# Substitutions in a nanobody against a STAS domain-containing protein

The target was a STAS domain-containing protein from Planctomycetota bacterium.

Target sequence: MGNVANWQREKRLNIPGAALQVAEREHAVVLTVTGEAGLAGLWKSLEPFIETGKKGFVIDLGQMRYLNSTSIAAILTARNRATAHGCRLVVANLTDSIRSVFRILKLERLFDLELGLDAAVQALR

Starting nanobody, numbered sequentially along the chain: EVQLVESGGGLVQPGGSLRLSCAASGGFSNSDIFGWFRQAPGKEREFVAAILVVIGYPAYADSVKGRFTISADNSKNTAYLQMNSLKPEDTAVYYCAKLRFGPLTDWGQGTLVTVSS

Predicted structure:
């Protein structure tokens, strides 16, 4: 289960509610989203790990039944900024409904939409 | 709650241009995704273009990329599809759609585009 203690190091931001759980793995950081509020400020959640040298991030969406466009935009923004910092961001455990929206938006060009969590971690190796 | 009204369709010669409009009576939200779809006679409805309004991110079907441009004007609560270099294969009823949740989509009534000499 993820540890949200890292949120307390962000001096200028209110920590979102418990809608995001973080687990560090050997070569990747897994961010498990438990609600759309956890995607607000997603980039800010990644920055401390990038500063410590982490290069790979998994956004686990397995607990999400839908995403609105603001949430999808947050994922895109975080992916683009991560790429600009030499990092990789992947998504995992998409439900069929979320996958369909991603396909409409042609996001399969940016993300592999079929990854389970273990495969997503391995893809970052 | 939201009504979508397409306009701008008509008859145009191959190589011509049209601009379709989709007026959203409930207004635009930063959370909105707008899409254009089309249906030719005897075919299934197919994706044409979509825009993630909050950041202006567009997506296009391969068959229209480079020829069509999707945009949105929040001050007019309207999404647009600029269609250039039109081909007879583009003949279809064009539908504006608002994507809110996974399988849910709000649809307009459609506007006919006919490309023929």
């Amino acid at each position: 289960m993820g540890n949200v203690a890292n949120w307390q190091r962000e001096k200028r931001l209110n920590i979102p509610g418990a809608a995001l759980q973080v687990a560090e793995r050997e070569h990747a950081v897994v961010l498990t989203v438990t609600g759309e509020a956890g995607l607000a400020g997603l980039w800010k959640s990644l920055e401390p790990f990038i500063e410590t040298g982490k290069k790979g991030f998994v956004i686990d969406l397995g607990q999400m039944r839908y995403l609105n466009s603001t949430s999808i935009a947050a994922i895109l923004t975080a992916r683009n900024r991560a790429t600009a910092h030499g990092c990789r961001l992947v998504v995992a455990n998409l439900t069929d409904s979320i996958r369909s929206v991603f396909r409409i938006l042609k996001l399969e060009r940016l993300f592999d939409l079929e990854l389970g969590l273990d495969a997503a971690v391995q893809a970052l190796r | 709650e939201v009504q979508l009204v397409e306009s701008g369709g008509g008859l145009v010669q191959p190589g011509g241009s049209l601009r379709l409009s989709c007026a959203a009576s409930g207004g635009f939200s930063n959370s909105d995704i707008f899409g254009w779809f089309r249906q030719a006679p005897g075919k299934e409805r197919e994706f044409v273009a979509a825009i993630l309004v909050v950041i202006g991110y567009p997506a296009y079907a391969d068959s229209v990329k480079g020829r069509f441009t999707i945009s949105a004007d929040n001050s007019k609560n309207t999404a647009y599809l600029q269609m250039n270099s039109l081909k007879p294969e583009d003949t279809a009823v064009y539908y504006c759609a608002k994507l809110r949740f996974g399988p849910l989509t709000d649809w307009g009534q459609g506007t006919l585009v006919t490309v023929s000499s």

All structures and changes in binding described here were computed, not measured.

## Design 1: V54P

The substitution V54P, in the nanobody's CDR2 loop, was predicted to be helpful. The starting design could not be placed reliably on the target, whereas the variant adopted a pose with Pro54 against target Ser69. Proline restricts the backbone and may have steadied the loop in a suitable shape. This design became the incumbent, the best so far and the basis for further substitutions.

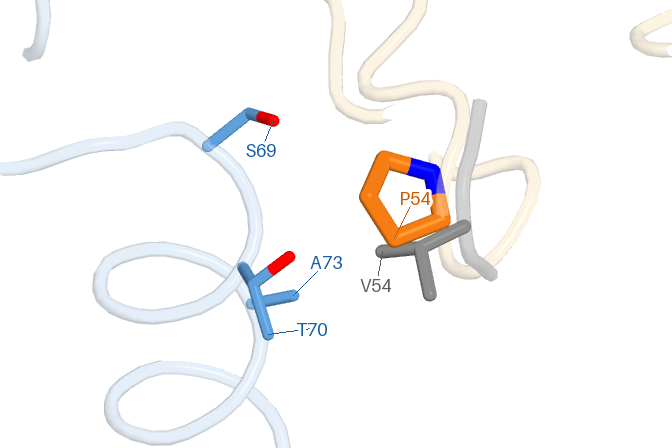
V54P, with the old side chain in gray, the new one in orange, and target Ser69, Thr70 and Ala73 in blue. Dashes in these pictures mark polar contacts in a single prediction; the discussion ignores those that don't recur across predictions.

## Design 2: A50I

With A50I in CDR2, predicted affinity fell sharply. Ala50 had only grazed target Ile104 and Leu105, and the isoleucine variant had no dependable pose. A larger hydrophobic side chain can fill a gap, but here there was probably too little room for a branched one. Alanine was retained.

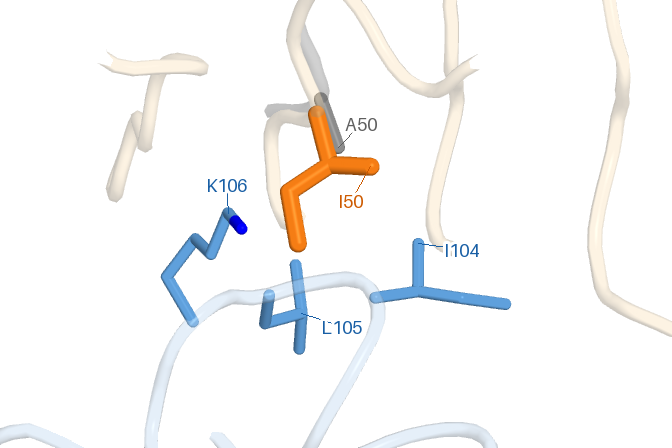
A50I laid onto the incumbent's pose, near target Ile104, Leu105 and Lys106.

## Design 3: L99Q

The CDR3 substitution L99Q was expected to give a much weaker binder. Leu99 had rested against target Ile104, and with glutamine the model no longer settled on a complex. An amide is a poor partner for an aliphatic side chain, which suggested that this position needed hydrophobic character. The incumbent stood.

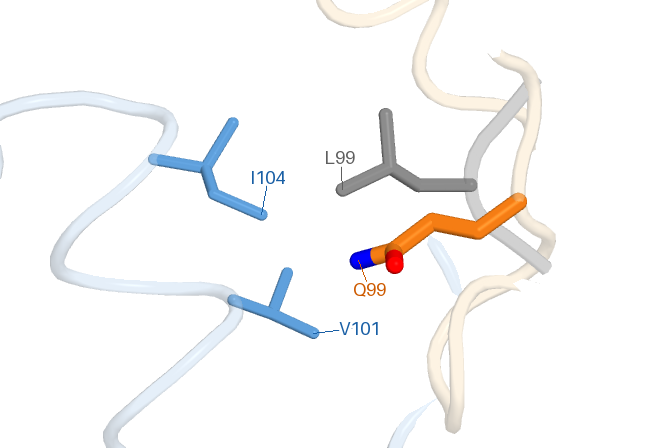
L99Q superimposed on the incumbent's pose, beside target Val101 and Ile104.

## Design 4: F101Q

Predicted affinity rose with F101Q, also in CDR3. Phe101 had lain against target Asn68. Gln101 instead contacted target Tyr66, Ser97, Ile98 and Val101, and formed a hydrogen bond to the backbone of Leu67. Glutamine seemed to suit this mixed surface because its methylene groups can pack while its amide engages an exposed loop backbone, which a phenyl ring cannot do in the same way. The new incumbent carried V54P and F101Q.

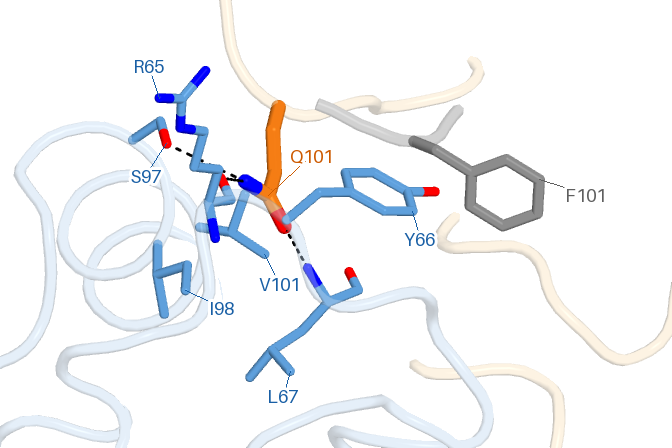
F101Q with the old binder laid onto the new pose, among target Tyr66, Leu67, Ser97, Ile98 and Val101.

## Design 5: S31Y

S31Y, in CDR1, was predicted to be very harmful. Ser31 had hydrogen-bonded to target Thr70 and made a backbone hydrogen bond with target Ser69. Tyrosine left the nanobody's placement uncertain, perhaps because its ring was hard to accommodate at such close range. The substitution was dropped.

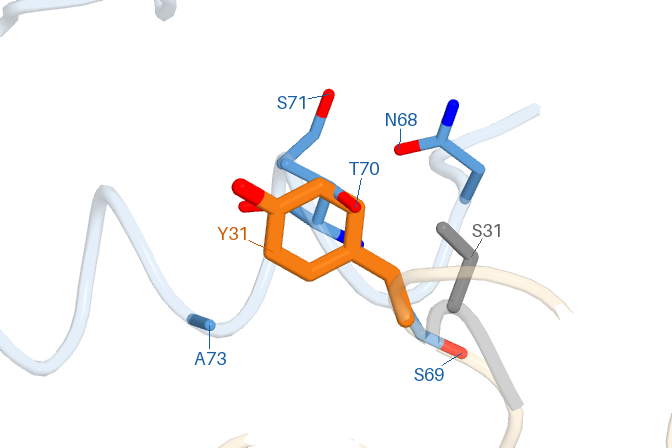
S31Y laid onto the incumbent's pose, near target Asn68, Ser69 and Thr70.

## Design 6: P54I

The design carrying P54I in CDR2 was predicted to bind worse than the incumbent. Pro54 had packed against target Ser69 and Ala73, while Ile54 met Thr70 instead. Both valine and isoleucine had now fared less well than proline, so the ring's shape or rigidity appeared to matter more than hydrophobicity alone. Proline stayed.

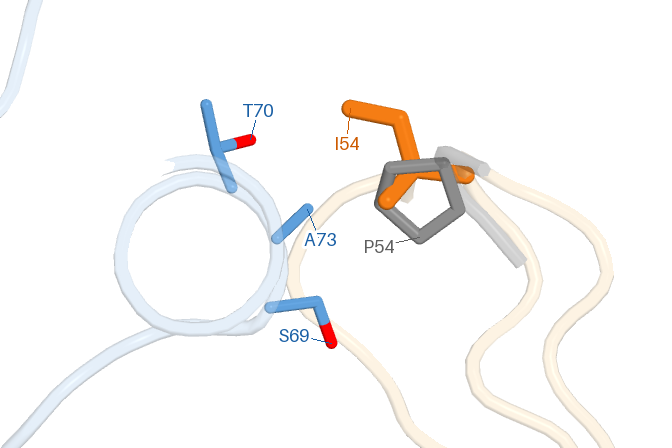
P54I beside target Ser69, Thr70 and Ala73.

## Design 7: L52M

Predicted affinity was far lower after the CDR2 substitution L52M. Leu52 had nestled among target Ser69, Ile72, Ala73 and Leu105, bridging neighboring helices, and no convincing complex emerged with methionine. Although the exchange is usually considered conservative, a flexible, unbranched chain probably could not reproduce leucine's fit. Leucine was kept.

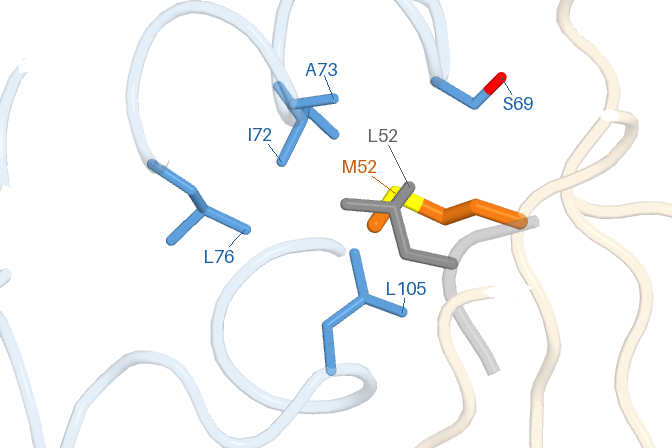
L52M among target Ser69, Ile72, Ala73, Leu76 and Leu105.

## Design 8: D32L

D32L in CDR1 was predicted to be harmful. Asp32 had only brushed target Ser69, whereas Leu32 packed against Asn68, Ser69 and Val101. Elsewhere, binder Ile33 reached target Ile104, and binder Val53 gained a backbone hydrogen bond with Ser69.

These gains came with losses. Binder Ser31 gave up its backbone hydrogen bond with target Ser69, Leu52 parted from target Ala73, and Pro54 left Ser69. The added packing may therefore have displaced a better arrangement, and the incumbent was unchanged.

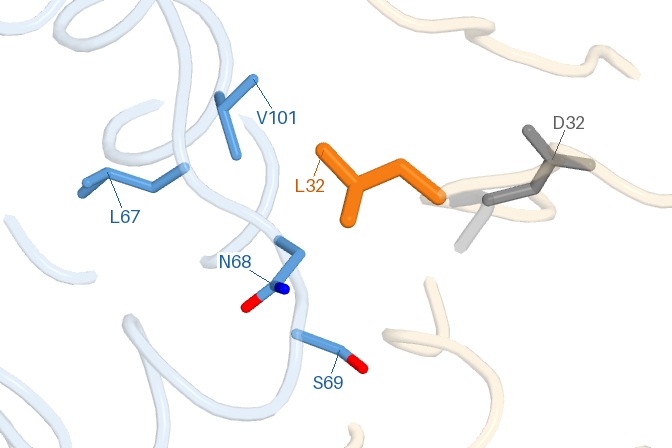
D32L with the old binder laid onto the new pose, near target Leu67, Asn68, Ser69 and Val101.

## Design 9: S31Y and P54I

Combining S31Y with P54I was expected to yield a weaker binder than the incumbent. Tyr31 kept the backbone hydrogen bond with target Ser69, but packed against Thr70 where serine had hydrogen-bonded. Ile54 only skimmed target Ser69, Thr70 and Ala73, in place of proline's firmer contact, and the salt bridge from framework Asp62 to target Arg109 disappeared.

The pair was discarded, although its penalty was smaller than that of S31Y alone. The effects were thus not additive, possibly because a looser CDR2 made room for the tyrosine.

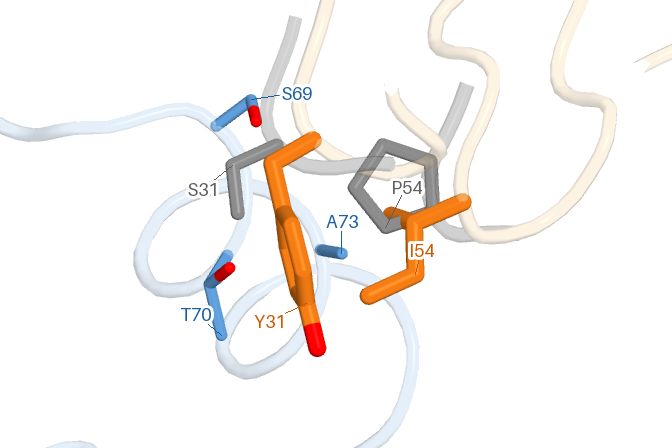
S31Y and P54I beside target Ser69, Thr70 and Ala73.

## Design 10: I33R

With I33R in CDR1, the nanobody was predicted to bind much worse. Ile33 had packed against target Ser69 and Leu105, and the arginine variant could not be positioned with confidence. Burying a long, charged side chain beside a leucine would be costly, which offered a likely explanation. Isoleucine remained.

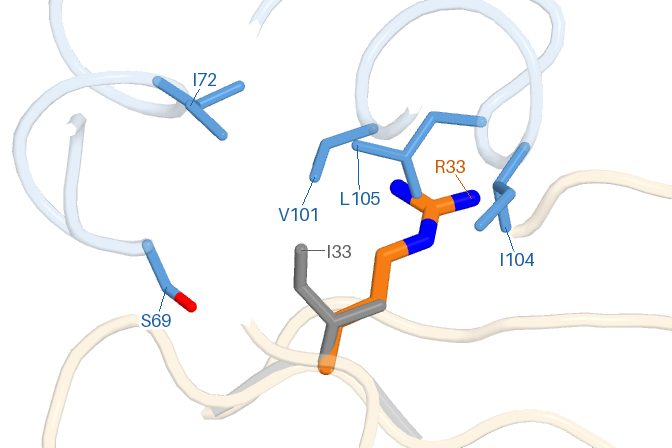
I33R laid onto the incumbent's pose, near target Ser69, Ile72, Ile104 and Leu105.

## Design 11: L99I and T105K

The paired CDR3 substitutions L99I and T105K raised predicted affinity. Ile99 lay against target Ile104 as leucine had, preserving the hydrophobic pairing, and binder position 105 made no persistent contact as either threonine or lysine. The contacts did not explain the gain, and neither substitution could be credited separately. Both joined V54P and F101Q in the incumbent.

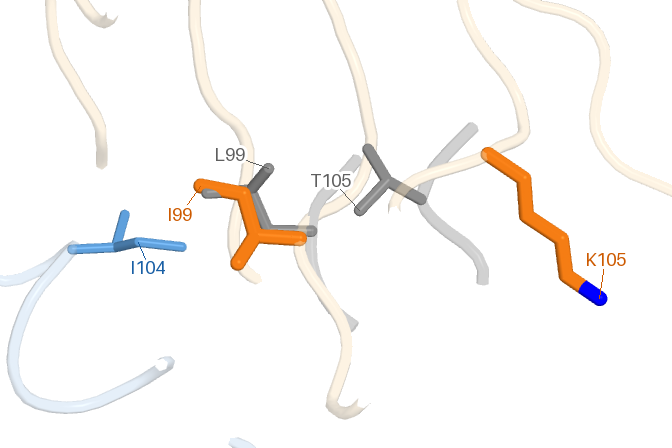
L99I and T105K, shown with target Ile104.

## Design 12: P54V and Q101T

Together, P54V in CDR2 and Q101T in CDR3 were predicted to be very harmful. Pro54 had pressed against target Ser69, while the restored valine scarcely reached Ala73. Thr101 packed against target Tyr66, Leu67, Ile98 and Val101 and kept the hydrogen bond to the Leu67 backbone, but lacked glutamine's bonds to Ser97 and the Arg65 backbone. With both loops altered, this design alone could not apportion the loss. Neither change was kept.

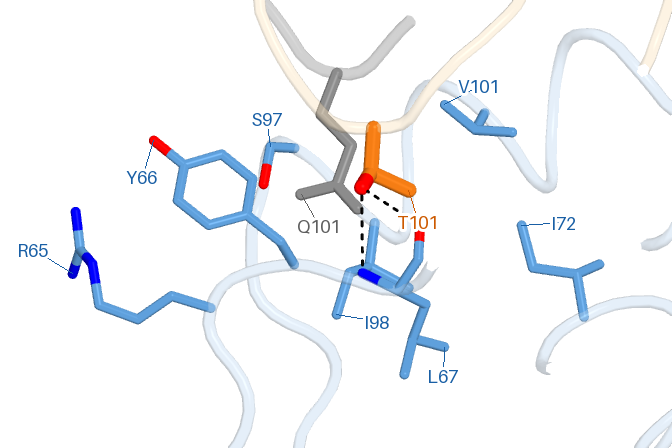
Q101T among target Arg65, Tyr66, Leu67, Ser97, Ile98 and Val101.

## Design 13: I33T and Y57E

Predicted affinity fell steeply when I33T in CDR1 accompanied Y57E in CDR2. Ile33 had contacted target Ser69 and Leu105, and Tyr57 had covered target Leu76 and Leu107. The variant had no well-defined binding mode and was set aside. Each substitution put a more polar group where the target offered leucine, so either or both could have been responsible.

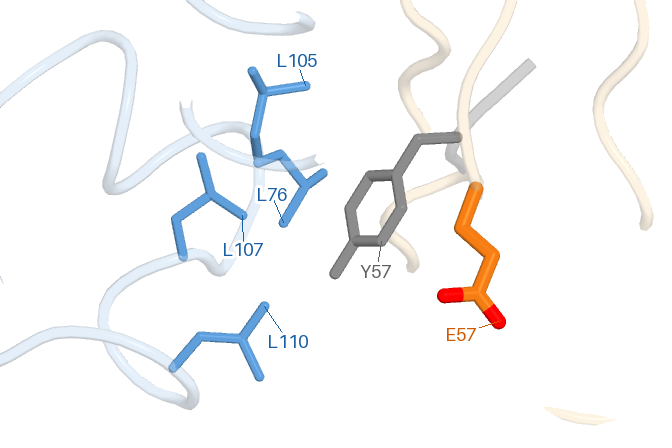
Y57E laid onto the incumbent's pose, near target Leu76, Leu105, Leu107 and Leu110.

## Design 14: S31Y

S31Y, now made in the incumbent carrying L99I and T105K, was again expected to give a far weaker binder. Ser31 had made a backbone hydrogen bond with target Ser69, and tyrosine once more left the pose unresolved. The CDR3 changes had apparently done nothing to accommodate the ring, and serine was retained.

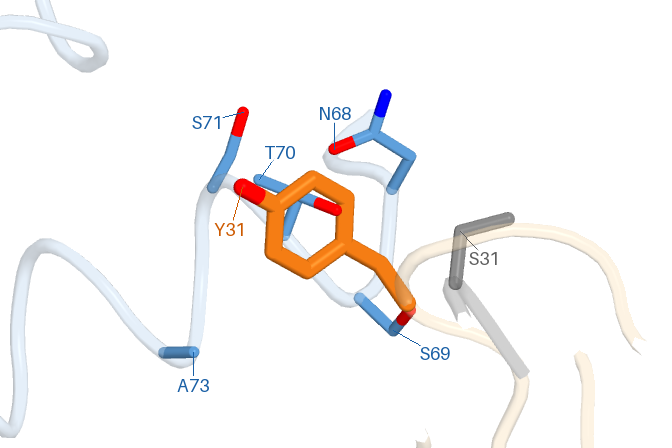
S31Y superimposed on the incumbent's pose, beside target Asn68, Ser69, Thr70 and Ser71.

## Design 15: Q101T

On its own, Q101T lowered predicted affinity. Thr101 preserved glutamine's packing against target Tyr66, Ser97, Ile98 and Val101, but lost the hydrogen bonds to Ser97 and the backbones of Arg65 and Leu67. The shorter side chain probably reached such partners less readily. The penalty was milder than in design 12, implying that P54V had added to the loss there. Glutamine stayed.

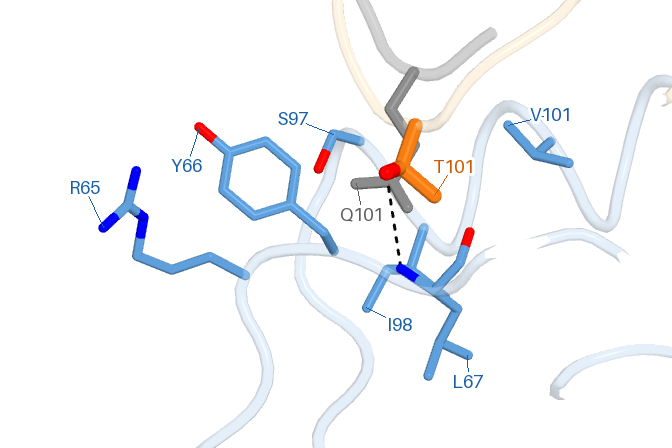
Q101T beside target Arg65, Tyr66, Leu67 and Ser97.

## Design 16: P103G

The nanobody with P103G in CDR3 was predicted to bind better. Pro103 had made no lasting contact, whereas Gly103 lightly touched target Ser100, Val101 and Ile104, and its neighbor Gly102 gained a backbone hydrogen bond with target Ser97. In exchange, framework Phe47 left target Ile104, and binder Gln101 lost its hydrogen bonds to Ser97 and the Arg65 backbone.

Glycine's flexibility may have let the loop settle closer to the helix, in contrast to position 54, where proline was favored. P103G was carried into the incumbent.

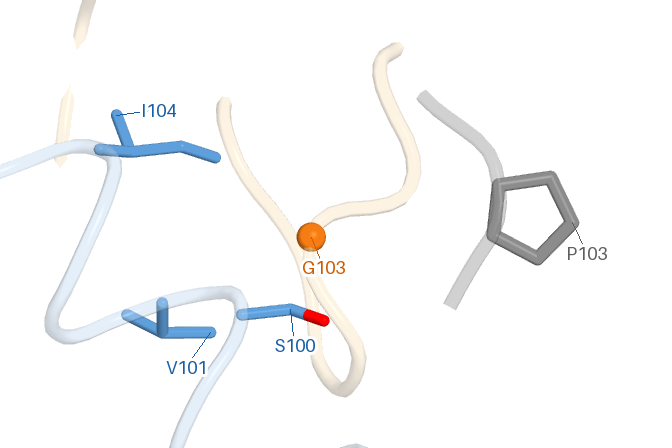
P103G with the old binder laid onto the new pose, near target Ser100, Val101 and Ile104.

## Design 17: I51A and G102T

Predicted affinity was much lower with I51A in CDR2 and G102T in CDR3. Position 51 made only marginal contact with target Leu105 before and after, while Thr102 traded glycine's backbone hydrogen bond with target Ser97 for packing against Tyr66.

CDR2 also rearranged. Its Val53 gained a backbone hydrogen bond with target Ser69, and its Tyr57 met target Ala73 and hydrogen-bonded to Thr77. However, binder Pro54, Ile55 and Tyr57 separated from target Ser69, Leu76 and Leu107, respectively. Weaker internal support for CDR2 or reduced freedom in CDR3 could have contributed, but neither substitution was isolated. Both were dropped.

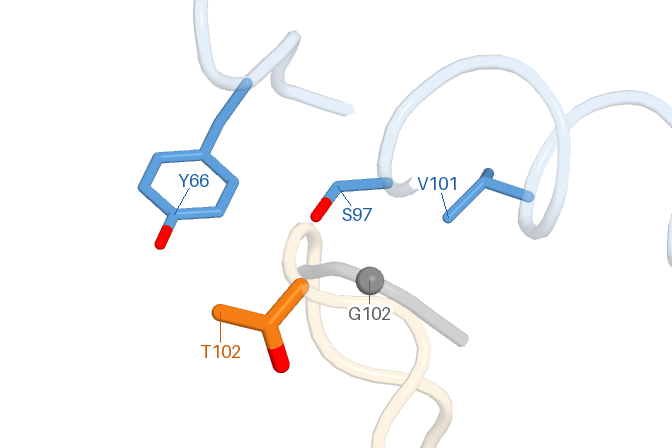
G102T beside target Tyr66, Ser97 and Val101.

## Design 18: Y57M

Y57M in CDR2 was predicted to be strongly harmful. Tyr57 had spanned target Leu76 and Leu107, whereas Met57 lay against Ala73 and Leu76. Binder Ser31 gained packing against target Asn68 and a backbone-to-backbone hydrogen bond with Ser69, and binder Val53 also gained a backbone bond with Ser69. Meanwhile, binder Pro54, Ile55 and Ala59 lost their respective contacts with target Ser69, Leu76 and Lys106.

Hydrophobicity alone seemed insufficient here, and the broad aromatic ring may have kept CDR2 seated across the helices. The incumbent stood.

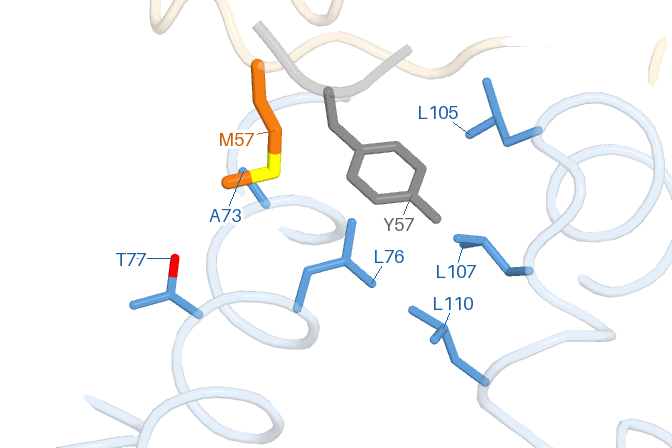
Y57M among target Ala73, Leu76, Thr77 and Leu107.

## The final design and what the target favored

Design 16 was the best overall, carrying V54P, L99I, F101Q, P103G and T105K. It had a confidently modelled interface and was predicted to bind far better than the starting nanobody.

Final sequence: EVQLVESGGGLVQPGGSLRLSCAASGGFSNSDIFGWFRQAPGKEREFVAAILVPIGYPAYADSVKGRFTISADNSKNTAYLQMNSLKPEDTAVYYCAKIRQGGLKDWGQGTLVTVSS

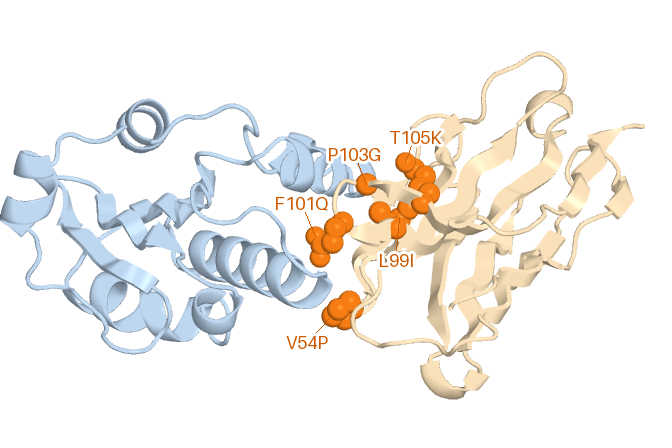
The whole final complex, with the target in pale blue, the binder in pale orange and the side chains that differ from the start as orange spheres.

The predictions favored closely fitted hydrophobic side chains against the target's helices. Binder Ile33 and Leu52 met target Ser69 and Leu105, with Leu52 extending to Ile72 and Ala73. Binder Ile55 and the aromatic Tyr57 together covered target Ala73, Leu76 and Leu107, while an aliphatic residue at binder position 99 met target Ile104. At the edge, binder Phe47 and Ala59 rested on target Lys106, and binder Asp62 paired with target Arg109, although binder Lys65 placed a like charge nearby.

Around this core, the predictions favored hydrogen bonding and suitable loop geometry. Binder Ser31 and Asp32 made backbone hydrogen bonds with target Ser69, against which Pro54 packed. In CDR3, the preference was for glutamine at 101, reaching target Tyr66 and the Leu67 backbone, followed by glycines that brought the binder's backbone to target Ser97.

The changes to avoid, on these predictions, were added bulk at binder positions 31 and 50, leucine at 32, charged or polar groups at 33 and 99, and a shorter side chain at 101. Even the hydrophobic replacements tried for Leu52, Pro54 and Tyr57 were disfavored, suggesting that this target required the matching shape as well as the matching chemistry.